The binder covers a broad surface on an MPN domain-containing protein from Spirurina: exposed strand edges, a largely hydrophobic pocket beside them, and a helix with its neighboring loops. The starting design is a 93-residue minibinder that pairs its N-terminal strands with those edges and lays its second helix across the target's helix and loops. All structures and outcomes here are predictions, with no measurements behind them.

Target: MASTLTVKVHPVVYLTIVDAFERRSNKPGANDKALGTLLGFYEKNAIQVTNCYAIPFSEQKEDTPELDDGFNQSMLQIMKRATPSEQPVGWFYTNADLSAHCLPYHDYYNRLIIESSAKKDPPPVILLTVDTTFSSPDEKYRMPVRAYIR

Starting binder: DEFKELKVIVFVPAEMNIEFLEIILKYADKMQEKIDSSDDKEDREKYKKRIKRIQKVLLVILQAYLDQTKDKKDRKKIEKYLKKVEKQLKELN

Computed backbone of the complex, before any changes:
């Protein structure tokens, strides 16, 4: 079933990710990227991504990047009350493609989503990589986005 | 252990309609007003880059909406908005 899985991303998610990238910190030593939680729901052959929000994170330690879990847990509670039909389904990262930092971030989100689920067979956690440079010239009507699972 | 790539598409939900697109387009127009009203060259370039990224996302969204819309009246309206965004992007270059 996973080999036919399609990630269906709502337009508001793309707009929110680009806005999060635009609002990233410009302080010295701060990341030049945005990272955050994807919300949505699972279907038989698809994952719908319906919303998202950015979270604070640090990449100063190359082996042990840090995400603000306190902020993330607070936001999840707020979003759950506001839109109960949405659940965490993965995360986004405004990087052109995969990097070494994706593994520890993905491990964090695997743990987060399993703890939110009572199921024995946890649902797949997705990663969306978003290239905010839009430097690929081949298709101007295509989002420079890739979706991944492990 | 490695990441496996999945197919990803822009999905226009049934509740999204032409009026929602008009709200997004008005947001882009307001960003252009900030460029026109700014005296600072660095601010103008900053807003210009931001608008360019937003307009590129809008092209993708509008095309996806066009591909998923059958109504002839709505399609014509979406095509009009596509031409507007394409013109605005050319003017930003």
């Amino acid at each position: 079933m996973a080999s036919t899985l399609t990630v269906k991303v709502h337009p508001v998610v793309y707009l929110t990710i680009v806005d999060a990238f635009e609002r990233r910190s410009n302080k010295p030593g701060a990341n030049d990227k945005a990272l955050g939680t994807l919300l949505g729901f699972y279907e038989k052959n698809a994952i719908q991504v319906t919303n998202c929000y950015a979270i604070p994170f640090s990449e100063q330690k190359e082996d042990t990047p840090e995400l603000d879990d306190g902020f993330n847990q607070s936001m999840l509670q707020i979003m759950k009350r506001a839109t109960p039909s949405e659940q965490p389904v993965g995360w986004f990262y405004t990087n052109a493609d995969l990097s070494a930092h994706c593994l520890p971030y993905h491990d964090y989100y695997n743990r987060l989503i399993i703890e939110s689920s009572a199921k024995k067979d946890p649902p797949p956690v997705i990663l969306l990589t978003v290239d905010t440079t839009f430097s690929s010239p081949d298709e101007k009507y295509r989002m420079p986005v890739r979706a991944y699972i492990r | 252990d490695e990441f496996k790539e999945l197919k990803v598409i822009v999905f226009v939900p049934a509740e999204m309609n032409i009026e929602f697109l008009e709200i997004i387009l008005k947001y882009a127009d307001k960003m252009q007003e900030k460029i026109d009203s700014s005296d600072d060259k660095e601010d103008r370039e900053k807003y210009k880059k931001r608008i360019k990224r937003i307009q590129k996302v809008l092209l993708v969204i509008l095309q996806a909406y066009l591909d998923q819309t059958k109504d002839k009246k709505d399609r014509k309206k979406i095509e009009k908005y596509l031409k507007k965004v394409e013109k605005q992007l050319k003017e930003l270059n």

Each mutant is built on the best design so far, called the template, and compared with it. Residues belong to the binder unless marked as the target's.

## Mutant 1: E2I, F3K

E2 only grazes the target, while F3 fills the pocket lined by target L98, C102, L103, H106, L127, Y148 and R150. Predicted affinity is about unchanged, and the template stays. I2 takes over much of the pocket while K3 pairs with the backbone of target I149, a shift that probably compensates for the missing ring.

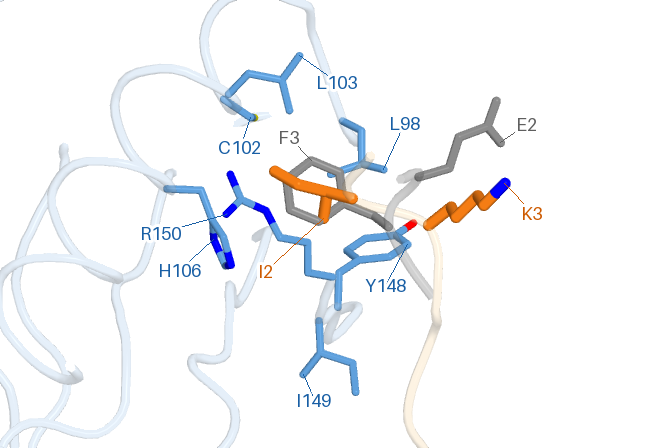
F3K and E2I near target L98, H106 and Y148, with old side chains gray, new ones orange and target residues blue. Dashes in these pictures mark polar contacts in a single prediction; the text counts only contacts that most of the models share.

## Mutant 2: E2Y, F3L, P13Y, M16L

Besides the same N-terminal pair, this changes loop residues P13 and M16, which rest on target H10 and P11. Predicted affinity falls sharply. L3 no longer reaches target C102 or L127, Y2 and Y13 make only glancing contact, and L16 makes no lasting one. Poorer pocket filling and a loosened loop may both contribute.

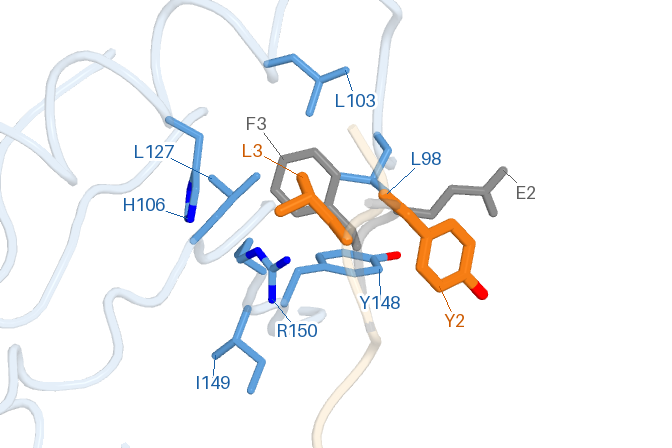
F3L and E2Y beside target L98, L103, L127 and Y148.

## Mutant 3: F3W, E5I

F3 occupies the pocket, and E5, on the first strand, touches target Y148 and forms a salt bridge with target R146. The pair is predicted to stabilize the complex and enters the template. W3 meets the same pocket residues, while I5 keeps only the tyrosine contact. The larger indole may fill the pocket better, though isoleucine's preference for strands could also help.

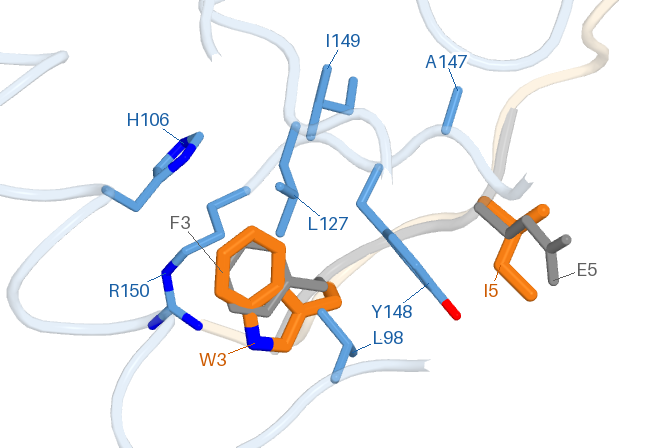
F3W and E5I with target L98, H106, Y148 and R150.

## Mutant 4: E2D, L6A, I61R, E86R

E2 is peripheral, but L6 nestles among target L5, V7, A147 and I149. In the helices, I61 covers target P11 and L15, and E86 pairs with target K140. This mutant is far less likely to bind, by the model, and has no reliable placement on the target. Plausible causes include lost packing at 6, buried charge at 61 and repulsion at 86.

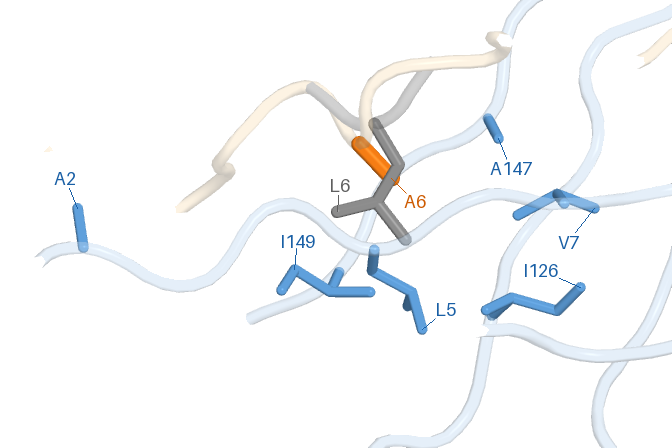
L6A among target L5, V7, A147 and I149.

## Mutant 5: K4L, P13L, L59Q, Q63L

K4 pairs with the backbone of target I149, P13 touches target H10, and L59 and Q63 lean on target Y141 from the second helix. Predicted affinity is much lower. L4 and L63 keep their partners, but L13 barely reaches its histidine and Q59 leaves the tyrosine, making those two the likelier culprits.

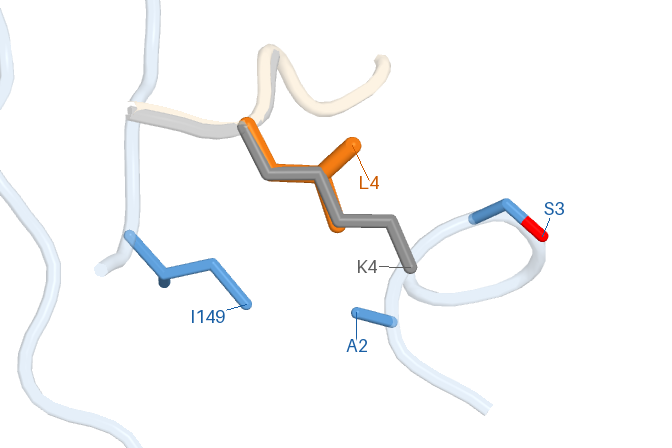
K4L next to target A2, S3 and I149.

## Mutant 6: R50F, K56H

On the second helix, R50 forms a salt bridge with target E22, and K56 lies against target F134. Predicted affinity holds level, so neither mutation is kept. F50 contacts target V18 and E22, and H56 stays on target F134. New hydrophobic contact may offset the lost charge pair.

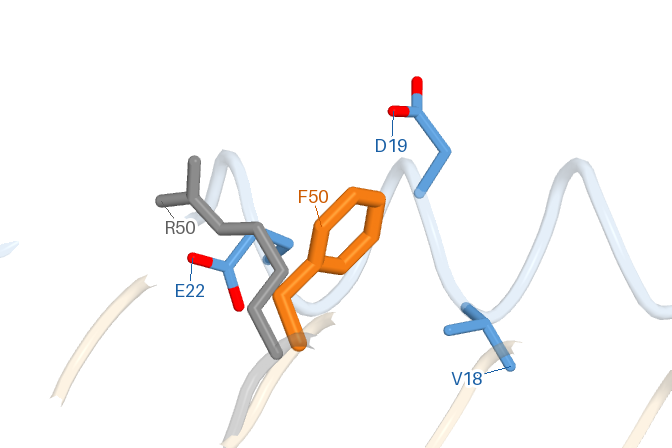
R50F facing target V18, D19 and E22.

## Mutant 7: K7E, K46R

K7 sits between the strands, touching target T6 and the backbone of target V7, while K46 brushes target N26. The model finds binding about as likely, and the template stands. E7 adds a hydrogen bond to target T6, and R46 finds no steady partner. The backbone pairing survives, which may explain why charge reversal is tolerated.

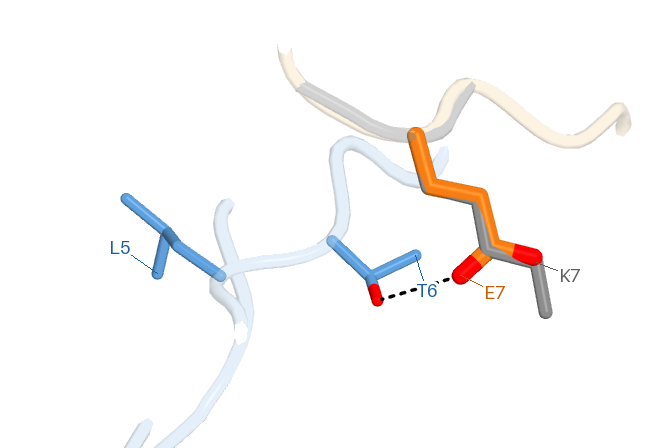
K7E alongside target L5 and T6.

## Mutant 8: D1S, K4T, Y27R, R50F

D1 and K4 hydrogen-bond through their backbones to target R150 and I149, Y27 is off the interface, and R50 pairs with target E22. The combination is expected to enhance affinity and becomes the template. The backbone bonds persist, T4 adds packing against target I149, and F50 and I54 meet target V18, while R27 stays out of contact. Since R50F brought no gain alongside K56H, strand-favoring threonine is an attractive explanation, but nothing isolates it.

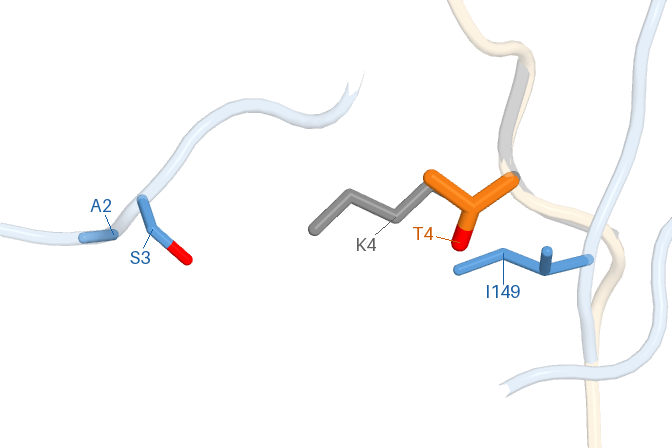
K4T with target A2, S3 and I149.

## Mutant 9: W3D, K7Y, I9M

W3 fills the pocket, K7 touches target T6, and I9 lies against target T6 and K8. Predicted affinity falls. Y7 and M9 preserve the old contacts, whereas D3 keeps only target L98 and a salt bridge to target R150. Vacating the hydrophobic pocket probably costs more than the charge pair returns.

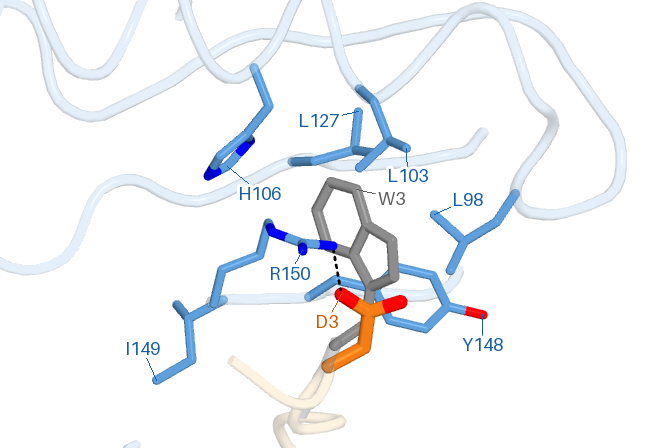
W3D amid target L98, L103, Y148 and R150.

## Mutant 10: L6H, K46R, I61W

L6 sits between the target's strands, K46 skims target E22 and N26, and I61 covers target P11 and L15. Predicted affinity rises, and all three are carried forward. H6 keeps its strand pairing and adds a hydrogen bond to the backbone of target L5. R46 now forms a salt bridge with target E22, despite target R24 nearby, perhaps because R50 no longer competes for it. W61 puts a larger side chain on the same hydrophobic patch. Any of these could supply the gain.

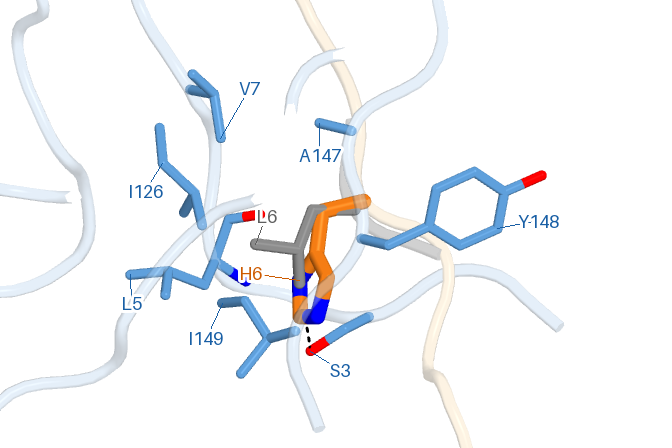
L6H among target S3, L5, A147 and I149.

## Mutant 11: F11W, F50Y

F11, on the second strand, rests on target K8 and Q48, and F50 on target V18 and E22. Expected affinity is much the same, leaving the template in place. W11 exchanges target Q48 for H10, and Y50 adds a hydrogen bond to target D19, while I54 loses its packing. The gains and losses may cancel.

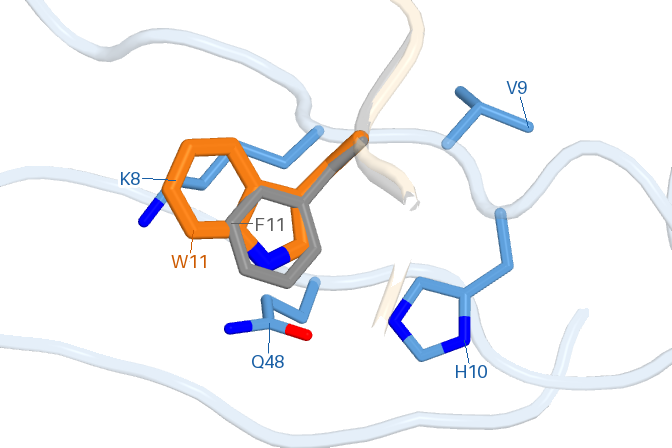
F11W beside target K8, V9, H10 and Q48.

## Mutant 12: S1G, L25I, K49E, V57I

S1 contacts target R150, L25 and K49 have no steady partners on the target, and V57 sits against target Y14, L15 and M143. Predicted stability hardly moves, and nothing is kept. G1 retains the backbone hydrogen bond, and I57 also reaches target V18, but I54 and W61 each give up some packing. The extra methyl group may simply redistribute contact.

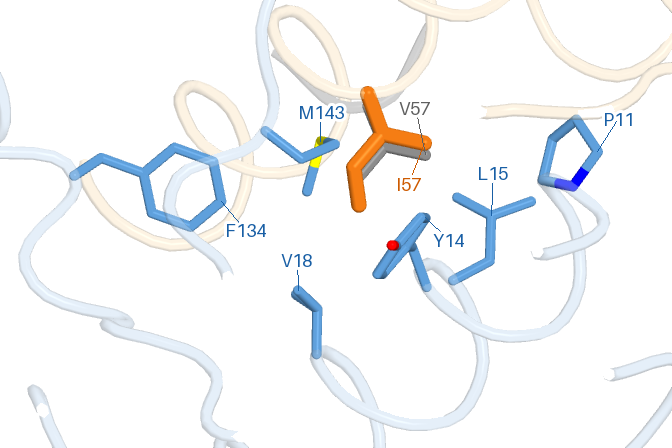
V57I with target Y14, L15, V18 and M143.

## Mutant 13: T4Q, R53M

T4 bonds to the backbone of target I149, while R53 lies across target V18, F21 and F134 and bonds to the backbone of target T132. Predicted affinity is similar, so the template remains. Q4 maintains the strand pairing, and M53 covers the same patch without the hydrogen bond, suggesting that arginine serves here mainly through packing.

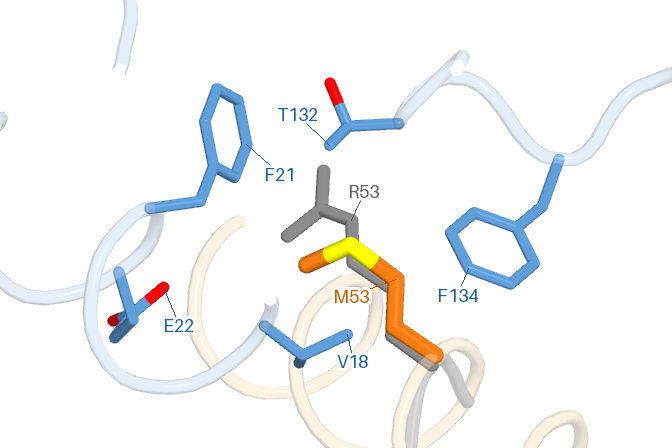
R53M near target V18, F21, T132 and F134.

## Mutant 14: P13L, F50Y, K56L, W61L

P13 touches target H10, and F50 and W61 rest on the target helix. K56 lies on target F134 and hydrogen-bonds to the backbone of target E139, K140 and R142. The set is predicted to destabilize the complex greatly. Y50 and L61 still contact the helix, but L13 disengages, and L56 keeps only its packing. Losing the proline and the lysine's hydrogen bonds seems the likeliest cause.

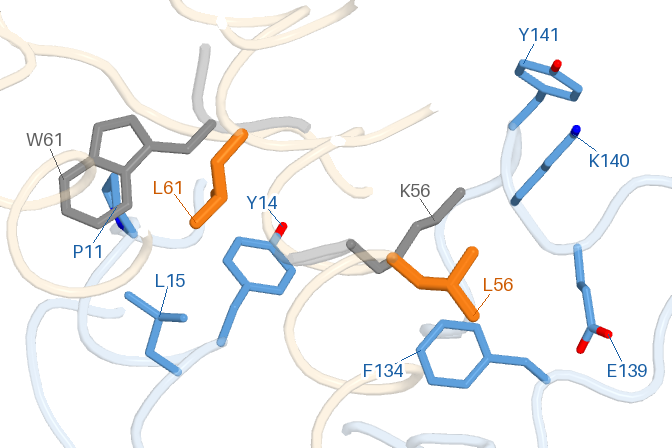
K56L and W61L with target P11, L15, F134, E139 and K140.

## Mutant 15: L59V, L82F

L59 presses against target K140 and Y141, and L82, on the third helix, scarcely reaches that tyrosine. The pair is expected to reduce affinity substantially. V59 and F82 both contact target Y141, but V59 misses target K140, and E86 loses its hydrogen bond to the tyrosine. Either the shorter valine or the bulkier ring could upset the fit around this loop.

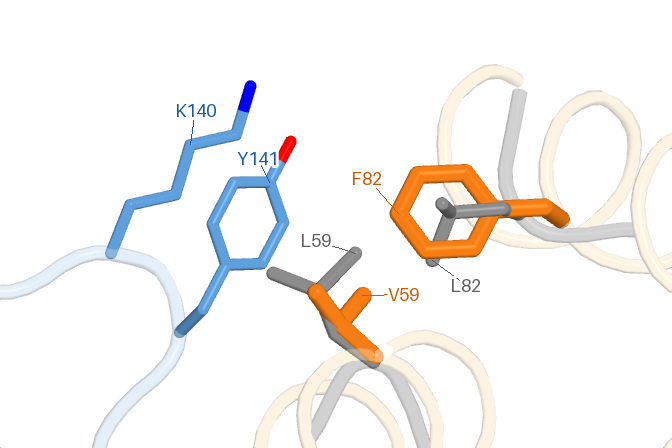
L59V and L82F around target K140 and Y141.

## Mutant 16: E2Q, P13V, M16V, K56V

E2 is still peripheral, P13 and M16 touch target H10 and V12, and K56 holds the backbone around target K140. By the model, binding is far less likely. No dependable pose emerges, so contacts cannot explain the result, though positions 13 and 56 also change together in mutant 14.

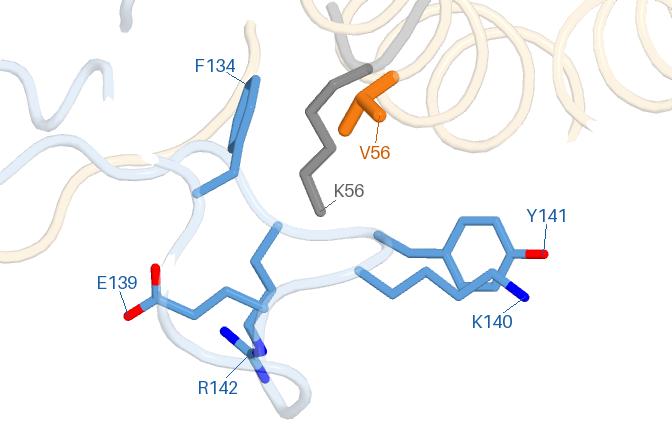
K56V by target F134, E139, K140 and R142.

## The final design

The best design is mutant 10, which carries D1S, F3W, K4T, E5I, L6H, Y27R, K46R, R50F and I61W. Its predicted affinity is far higher than that of the start, and its interface is modelled with confidence.

Final binder: SEWTIHKVIVFVPAEMNIEFLEIILKRADKMQEKIDSSDDKEDRERYKKFIKRIQKVLLVWLQAYLDQTKDKKDRKKIEKYLKKVEKQLKELN

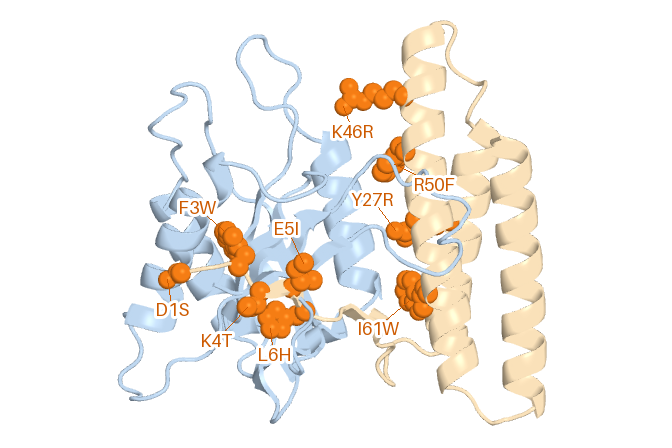
The final complex, with the target pale blue, the binder pale orange and side chains that differ from the start as orange spheres.

## What this target wants

The predictions favor an extended segment whose backbone, from position 4 to 11, pairs with target I149, A147, V7 and V9. Side chains at 4, 7 and 11 have some freedom. The adjacent pocket wants a hydrophobic occupant, with tryptophan at 3 in the best design.

Against the target helix, the favored face has an aromatic ring at 50, a long side chain at 53, valine or isoleucine at 57 and a bulky hydrophobe at 61. H6, R46 and W61 are favored as a group. The loop around target Y141 is held by K56, L59, V60, Q63 and an acidic residue at 86.

The predictions argue against leaving the pocket empty, replacing P13, putting leucine or valine at 56, or making 59 smaller or polar. They also disfavor alanine at 6 combined with arginines at 61 and 86. Each warning comes from mutations made together, but replacing P13 recurs most often, and every mutant that does so shows a large predicted loss.